The binder covers a surface of the CDI immunity protein domain-containing protein from Morganellaceae where strands and loops expose aromatic side chains among acidic ones. The structures and effects described here all come from computer prediction, and none has been confirmed by experiment.

Target sequence: MSDQHINWLKNIEHYLIQNEGRDLYEVLYESLYNNKISFINFLLNASKGYGFSPSEGFGYSLDQDWNIPEDFDYVTFFLGEFESSEITPNQFVMLMQYISDAYINAFPDSKEAAERHMKTLTERYA

Starting binder sequence: NMEDLTEEQKEQYRNPFYLMHMGRLERMLARQEATGGGDPELDAKIEKLQIKLQRNYPEQEERRRQQ

Predicted starting complex, target first:
């Protein structure tokens, strides 16, 4: 049928590319399209400082993915054999807020959970 | 060579975040070599990542050096 479960994310691709979110888009798209994780659980993991890896060599890391979390400085993305990129934690929170708003618009029943996890994520890195 | 490693050594190399950051380092080192070391910003990123890997994954780093 249609890809309506992922269309909400595809609709914001240009915004993400324009705002240092290209690699975040790629990791999130790969994770959701291949049913590796739900967006709500992706966001929950991020709010606890855990990244996600949908496949070998492909993913992103947050502070709890370091054995010494205090060494965390940048959110790092890994796209297989392509060179990885970094964004600041503040930029990551801003991007995740934008993505969460798009998700809530597409799936209003998830609003309370998404807003709760975004609050926790914002408090973690703001 | 991965084929020469014990099962315990292979398990440590399969730490997904260590391995992903090592892949990142290897690609930056290749770029540094290709440019002849003329990019101070790249040099600083390489050094910073090497320090973080040693601090965060000391056993994996020691085993890598012993190969």
């Amino acid at each position: 049928m249609s890809d309506q479960h992922i269309n909400w994310l595809k609709n914001i691709e240009h915004y993400l590319i324009q705002n240092e979110g290209r690699d975040l888009y790629e990791v999130l798209y790969e994770s959701l399209y291949n049913n590796k994780i739900s967006f709500i659980n992706f966001l929950l993991n991020a709010s606890k400082g855990y990244g996600f890896s949908p496949s070998e060599g492909f993913g992103y890391s947050l502070d709890q993915d370091w054995n010494i979390p205090e060494d965390f400085d940048y959110v790092t993305f890994f796209l297989g054999e392509f060179e990885s990129s970094e964004i600041t934690p503040n930029q990551f929170v801003m991007l995740m807020q934008y993505i969460s708003d798009a998700y809530i618009n597409a799936f209003p029943d998830s609003k309370e959970a998404a807003e709760r996890h975004m609050k926790t994520l914002t408090e973690r890195y703001a | 060579n991965m084929e020469d490693l014990t099962e315990e050594q292979k398990e440590q190399y399969r730490n997904p975040f260590y391995l992903m950051h090592m892949g990142r380092l290897e690609r930056m080192l290749a770029r540094q070599e290709a440019t002849g070391g003329g990019d101070p910003e790249l040099d600083a990123k390489i050094e910073k990542l090497q320090i973080k890997l040693q601090r965060n994954y000391p056993e994996q780093e020691e085993r890598r050096r012993q190969q």

The binder starts with its first helix lying across the target's F78 and T76, and its second beside the target's W66, N67 and I68. Substitutions always refer to the binder. Each step modifies the incumbent, the best design so far, and is compared with it.

Step 1 combines M20A, H21Q, G23K and R55K. M20 rests on the target's G57 and F78, H21 on its W66, T76 and F78, and R55 on its I68 while pairing with its D71; G23 has no stable partner. The variant is predicted to bind far more weakly. No reliable complex emerges, possibly because two side chains covering the aromatic patch change together.

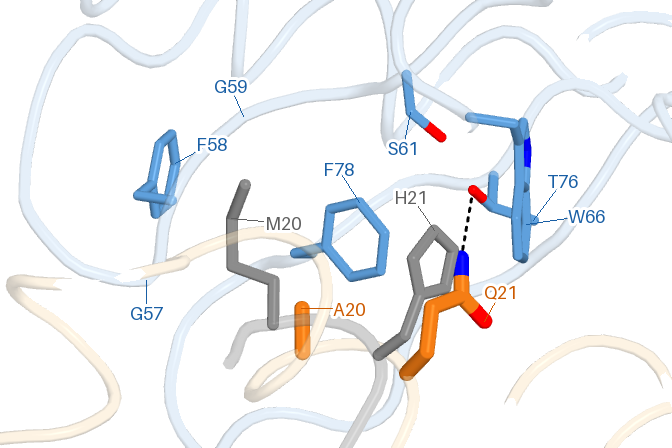
H21Q and M20A near the target's G57, W66, T76 and F78, with old side chains gray, new ones orange and target residues blue. Only one of the repeated predictions is pictured each time, with dashes for its possible hydrogen bonds; the text follows the consensus of the predictions, so the two can differ.

Step 2 pairs H21N with N56A. H21 covers that patch, while N56 lies against the target's W66 and I68 and hydrogen-bonds to its N67, I68 and D71. The pair is predicted to be very harmful. The binder's placement becomes uncertain, and either the lost ring or the lost amide could be responsible.

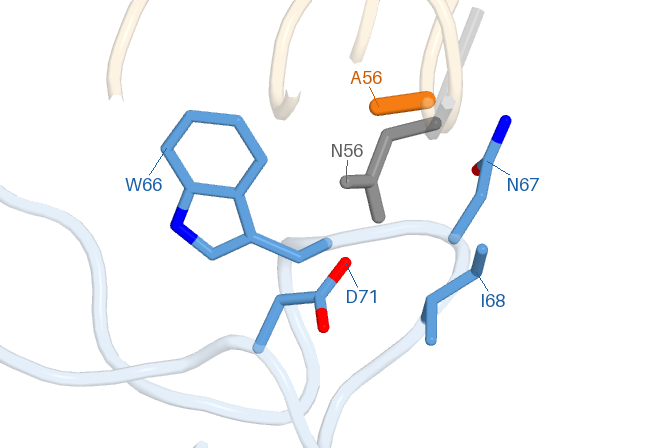
N56A beside the target's W66, N67, I68 and D71.

Step 3 makes M20A, H21E, R24N and N56A. Besides the three positions already described, this alters R24, which touches the target's T76 and S84 and forms a salt bridge with its E86. Predicted binding is again much weaker. There is no dependable model to inspect, but the changes plausibly strip away packing and add negative charge to an acidic interface.

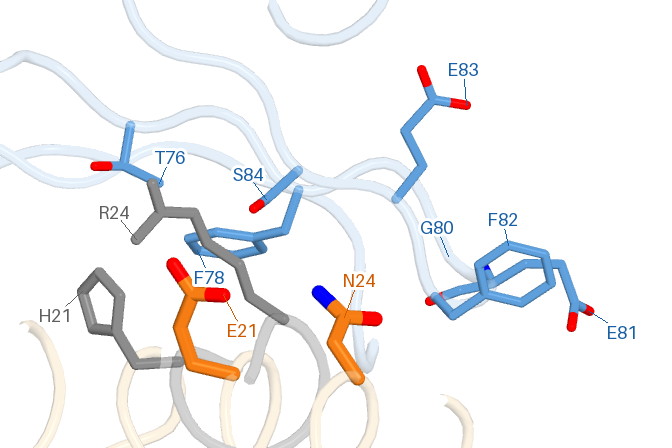
R24N and H21E near the target's T76, F78, E83 and S84.

Step 4, R24E with R55Q, replaces the arginines paired with the target's E86 and D71. This is predicted to be severely harmful, and no credible docking is found. Neither new residue can pair with an acid, and glutamate may be repelled.

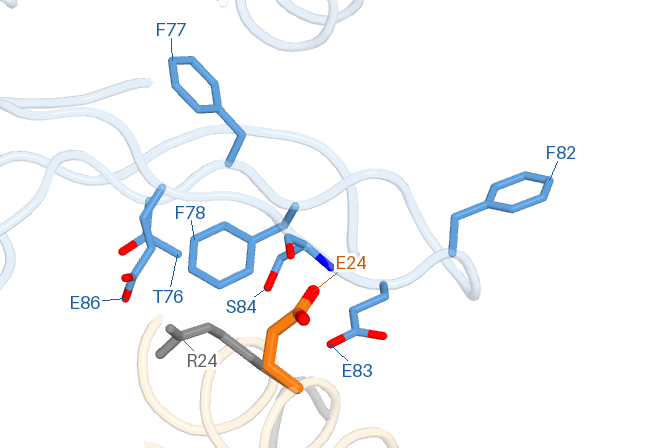
R24E, overlaid on the earlier design's pose, near the target's T76, S84 and E86.

Step 5 introduces Q32R and Q60M, where neither glutamine consistently touches the target. The design is predicted to bind more tightly and becomes the incumbent. The new residues have no consistent partners either, so contacts do not explain the gain.

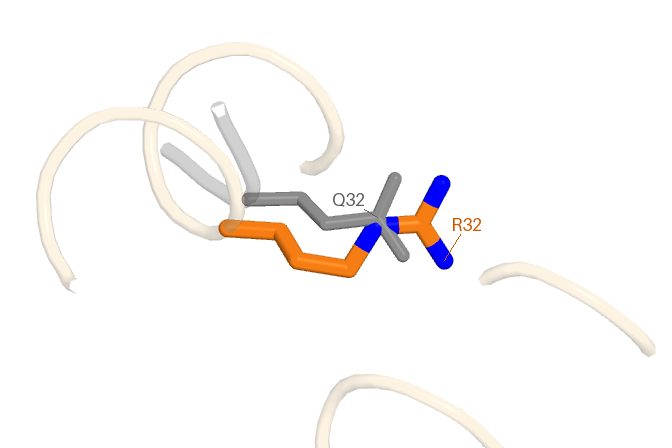
Q32R, with no target residue close enough to draw.

Step 6 is R14Y alone. In the incumbent, R14 lies along the target's D65, W66 and N67, hydrogen-bonding to N67 and to the backbone of Q64 and W66. The substitution is predicted to be harmful. Tyrosine finds no lasting contact, and although the binder's F17 gains packing, its H21 loses a hydrogen bond to the target's S61. A flexible hydrogen-bond donor seems to suit this stretch better than a stiff ring.

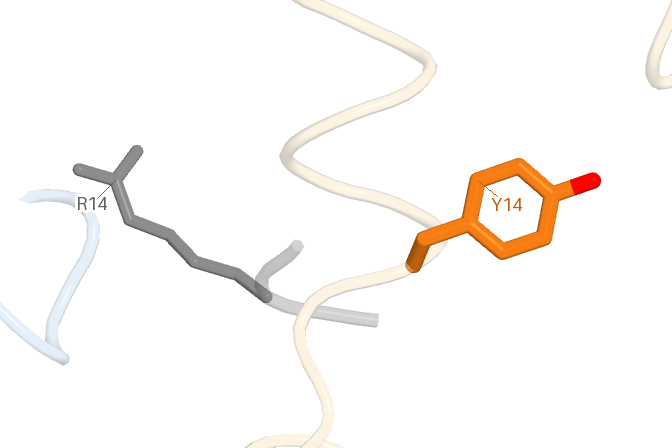
R14Y, with the old binder overlaid on the new pose and no target residue close enough to draw.

Step 7 brings together E3R, K10E, Y13H and R24F. E3 pairs with the target's K48, K10 grazes its Y50, Y13 contacts its Y50 and D65, and R24 pairs with its E86. Binding is predicted to be weaker. The first three positions disengage, while F24 still packs against the target's T76, S84 and E86 without a salt bridge. The lost charge pairs may contribute.

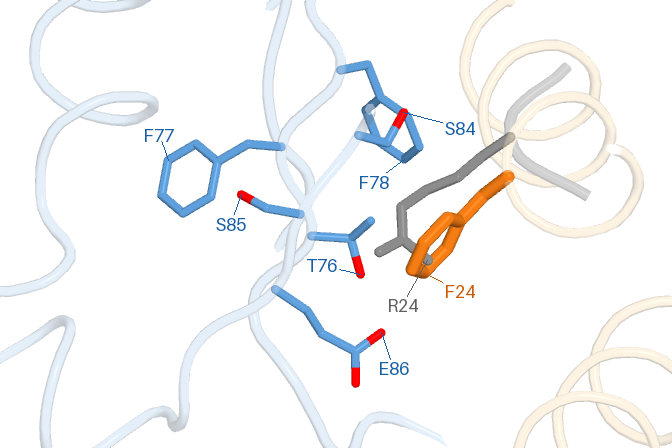
R24F beside the target's T76, S84 and E86.

Step 8 tries R24N and K52W. R24 pairs with the target's E86, and K52 lies on its W66 while pairing with its D73. The combination is predicted to be highly harmful, leaving no trustworthy pose. Removing two positive charges and inserting a bulky ring are both possible causes.

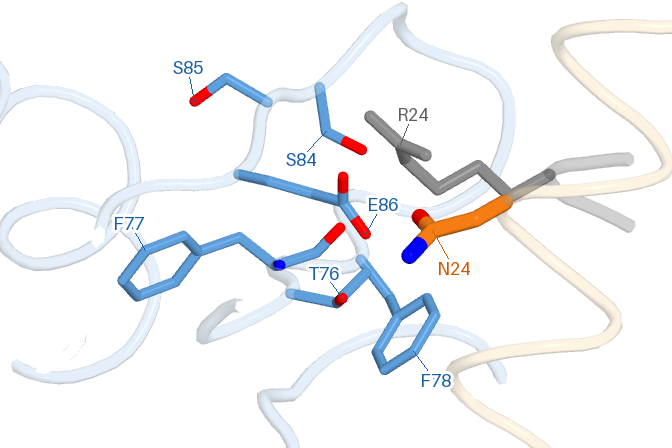
R24N, overlaid on the earlier design's pose, near the target's T76, S84 and E86.

In step 9, R27H replaces a hydrogen-bond donor to the target's G80 backbone, and L49F replaces a residue that only brushes its W66. The pair is predicted to be harmless, with no clear benefit, so the incumbent stays. H27 spreads along the target's E81 to S84 and F49 meets its W66, but the binder's R31 loses its salt bridge to the target's E83. Gains and losses may cancel.

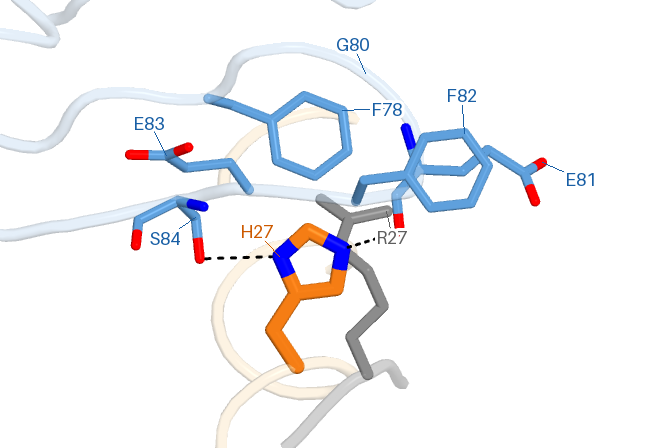
R27H beside the target's G80, E81, F82, E83 and S84.

Step 10 isolates R24K, changing the residue that contacts the target's T76 and E86. Predicted binding is about the same, and arginine is retained. Lysine still touches the target's T76 but trades the salt bridge for hydrogen bonds to its S84. That particular bridge therefore looks dispensable when a long, positive side chain remains.

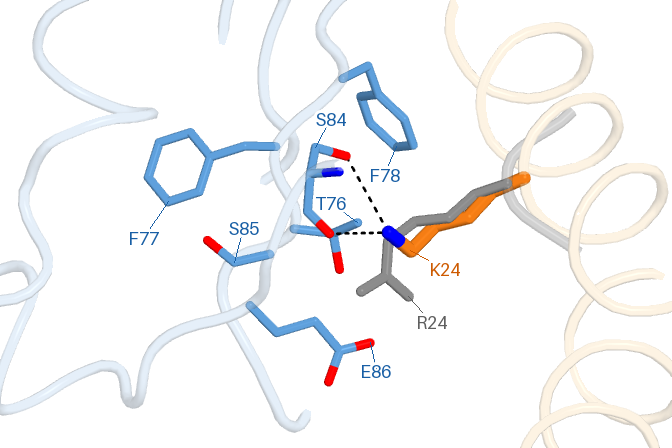
R24K beside the target's T76, S84 and E86.

Step 11 makes R14M, F17V, R24N and K52N. R14 binds along the target's Q64 to N67, F17 sits on its S61 and D65, and R24 and K52 pair with its E86 and D73. The design is predicted to bind much more weakly. M14 disengages and V17 keeps only the target's D65; N24 reaches its S84, and N52 its W66 and D71. These neutral contacts apparently cannot make up for three positive charges and a ring.

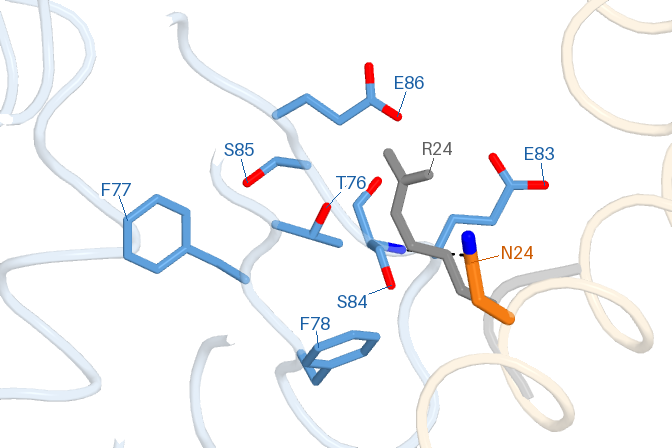
R24N near the target's T76, S84 and E86.

Step 12 combines Y13R, N15F, P16K and N56S. Y13 touches the target's Y50 and hydrogen-bonds to its D65, N15 and P16 have no regular partners, and N56 holds its network around the target's N67. The set is predicted to be helpful and gives the new incumbent. R13 keeps the target's Y50, hydrogen-bonds to its G51 backbone and forms a salt bridge with its D65. F15 stays free, K16 skims the target's S53, and S56 keeps just a backbone hydrogen bond to its N67. The new charge pair or proline removal could help, though neither is isolated; the asparagine network is evidently not essential here.

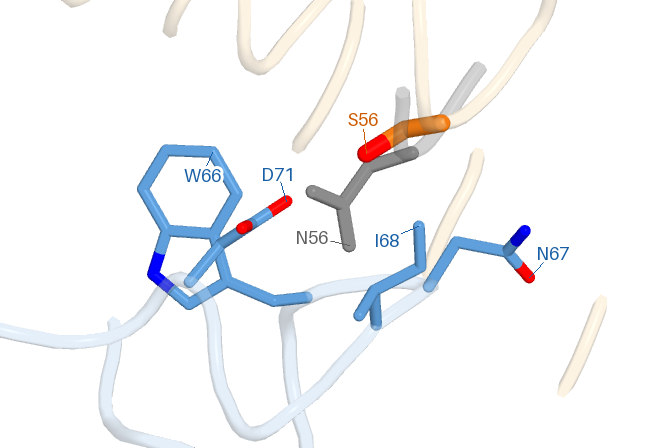
N56S beside the target's W66, N67, I68 and D71.

Step 13 applies R13S, R24K, R55L and Y57S. The three arginines pair with the target's D65, E86 and D71, respectively, and Y57 leans on its N67. A large loss of binding is predicted. All three bridges disappear, and S13, L55 and S57 make only glancing contact. Since R24K was tolerated alone earlier, the other three are likelier causes.

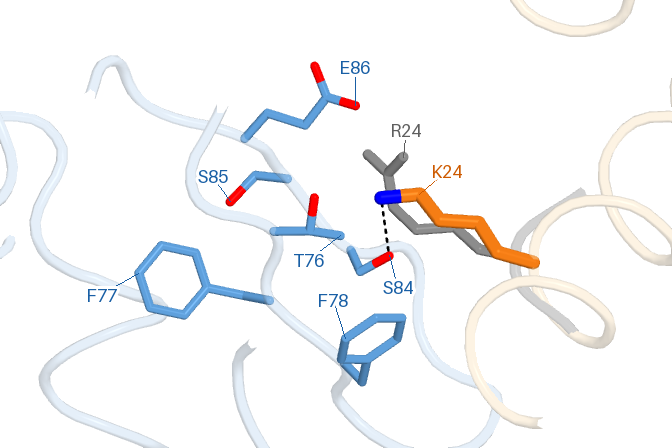
R24K near the target's T76, S84 and E86.

Step 14 is P58A, at a position in the second helix with no persistent target contact. The variant is predicted to bind more tightly and takes over as incumbent. Alanine makes no such contact either, but among other shifts the binder's E59 now meets the target's I68, and its R14 the target's N67. Replacing proline may let the helix settle into a better shape.

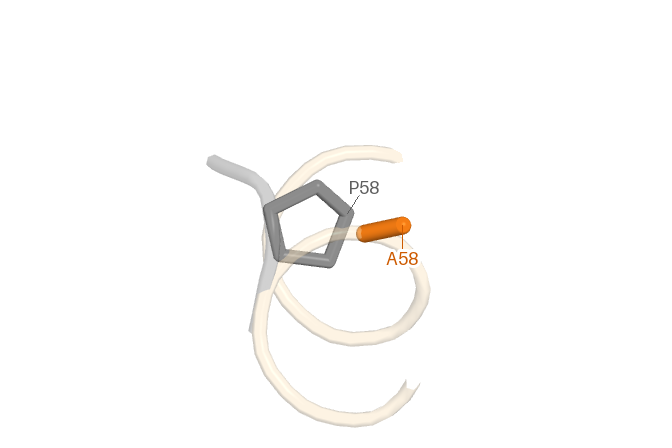
P58A, with no target residue close enough to draw.

Step 15, M2F, alters a loop residue resting on the target's Y50. It is predicted to be harmless but no improvement, and methionine stays. Phenylalanine keeps that contact and adds the target's N45, suggesting that either hydrophobic side chain serves.

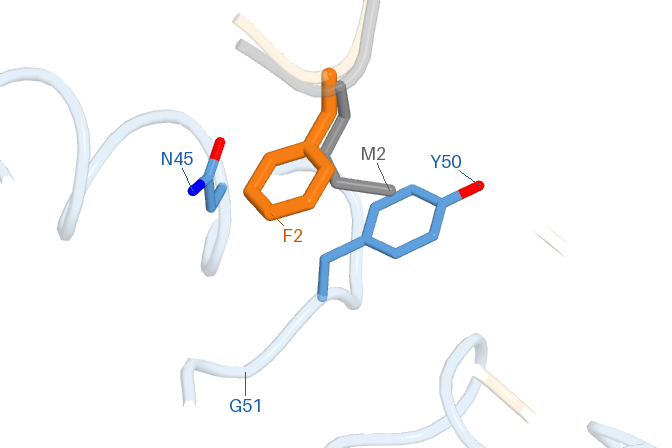
M2F beside the target's N45, Y50 and G51.

Step 16 makes R24P, R31A, K45F and R55Y. The arginines pair with the target's E86, E83 and D71, respectively, while K45 lightly touches its E86. Far weaker binding is predicted. No convincing complex forms, plausibly because four positive charges vanish and a proline enters the first helix.

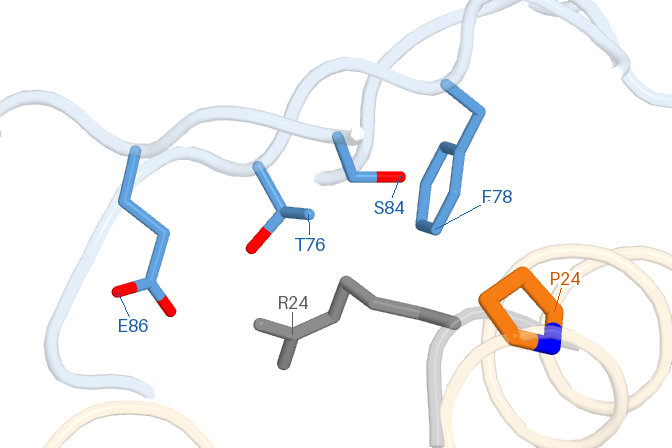
R24P, overlaid on the earlier design's pose, near the target's T76, F78, S84 and E86.

Step 17 combines M2E, H21A, R24N and E59K. M2 touches the target's Y50, H21 its S61, W66, T76 and F78, R24 its T76, S84 and E86, and E59 its I68. These are predicted to be harmful together. E2 adds a hydrogen bond to the target's N45 and K59 reaches its N67, but A21 retains only its W66, and N24 shifts to its E83 and S84. Thinner coverage of the central patch is a likely cost.

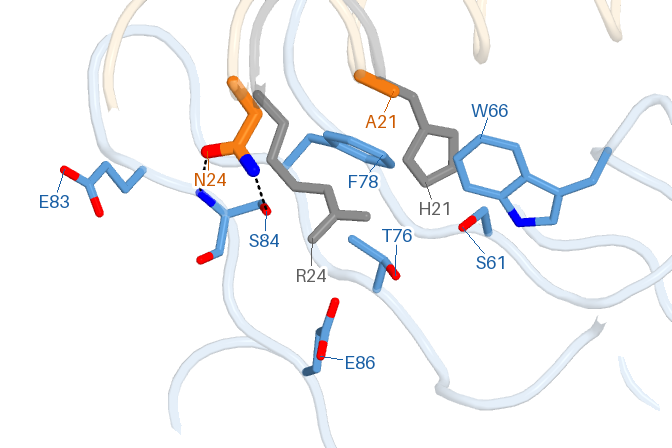
R24N and H21A near the target's W66, T76, F78, S84 and E86.

The best design is the incumbent from step 14, carrying Y13R, N15F, P16K, Q32R, N56S, P58A and Q60M. It is predicted to bind far more tightly than the starting design, with a confidently modelled interface.

Final binder sequence: NMEDLTEEQKEQRRFKFYLMHMGRLERMLARREATGGGDPELDAKIEKLQIKLQRSYAEMEERRRQQ

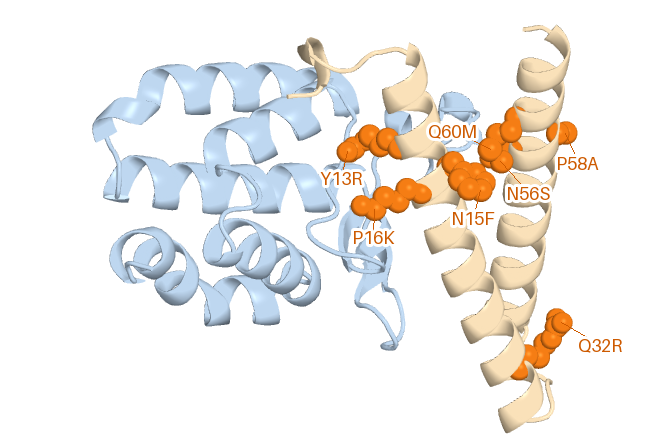
The whole final complex, with the target pale blue, the binder pale orange and side chains that differ from the start as orange spheres.

For this target, the predictions favor covering the W66 and F78 patch with substantial side chains, here the binder's F17, M20 and H21. Around it they favor long, positive residues: binder R13 and R14 by the target's D65, arginine or lysine at 24 near its S84 and E86, and K52 and R55 by its D73 and D71. Binder position 2 accepts methionine or phenylalanine against the target's Y50, serine suffices at 56, and alanine is preferred to proline at 58.

The predictions argue against tyrosine at binder position 14 and against removing several positive charges at once. Every design that replaces H21 or R55 also fares worse, although always with other substitutions, so their individual importance remains an inference. Extra contacts alone do not guarantee tighter predicted binding.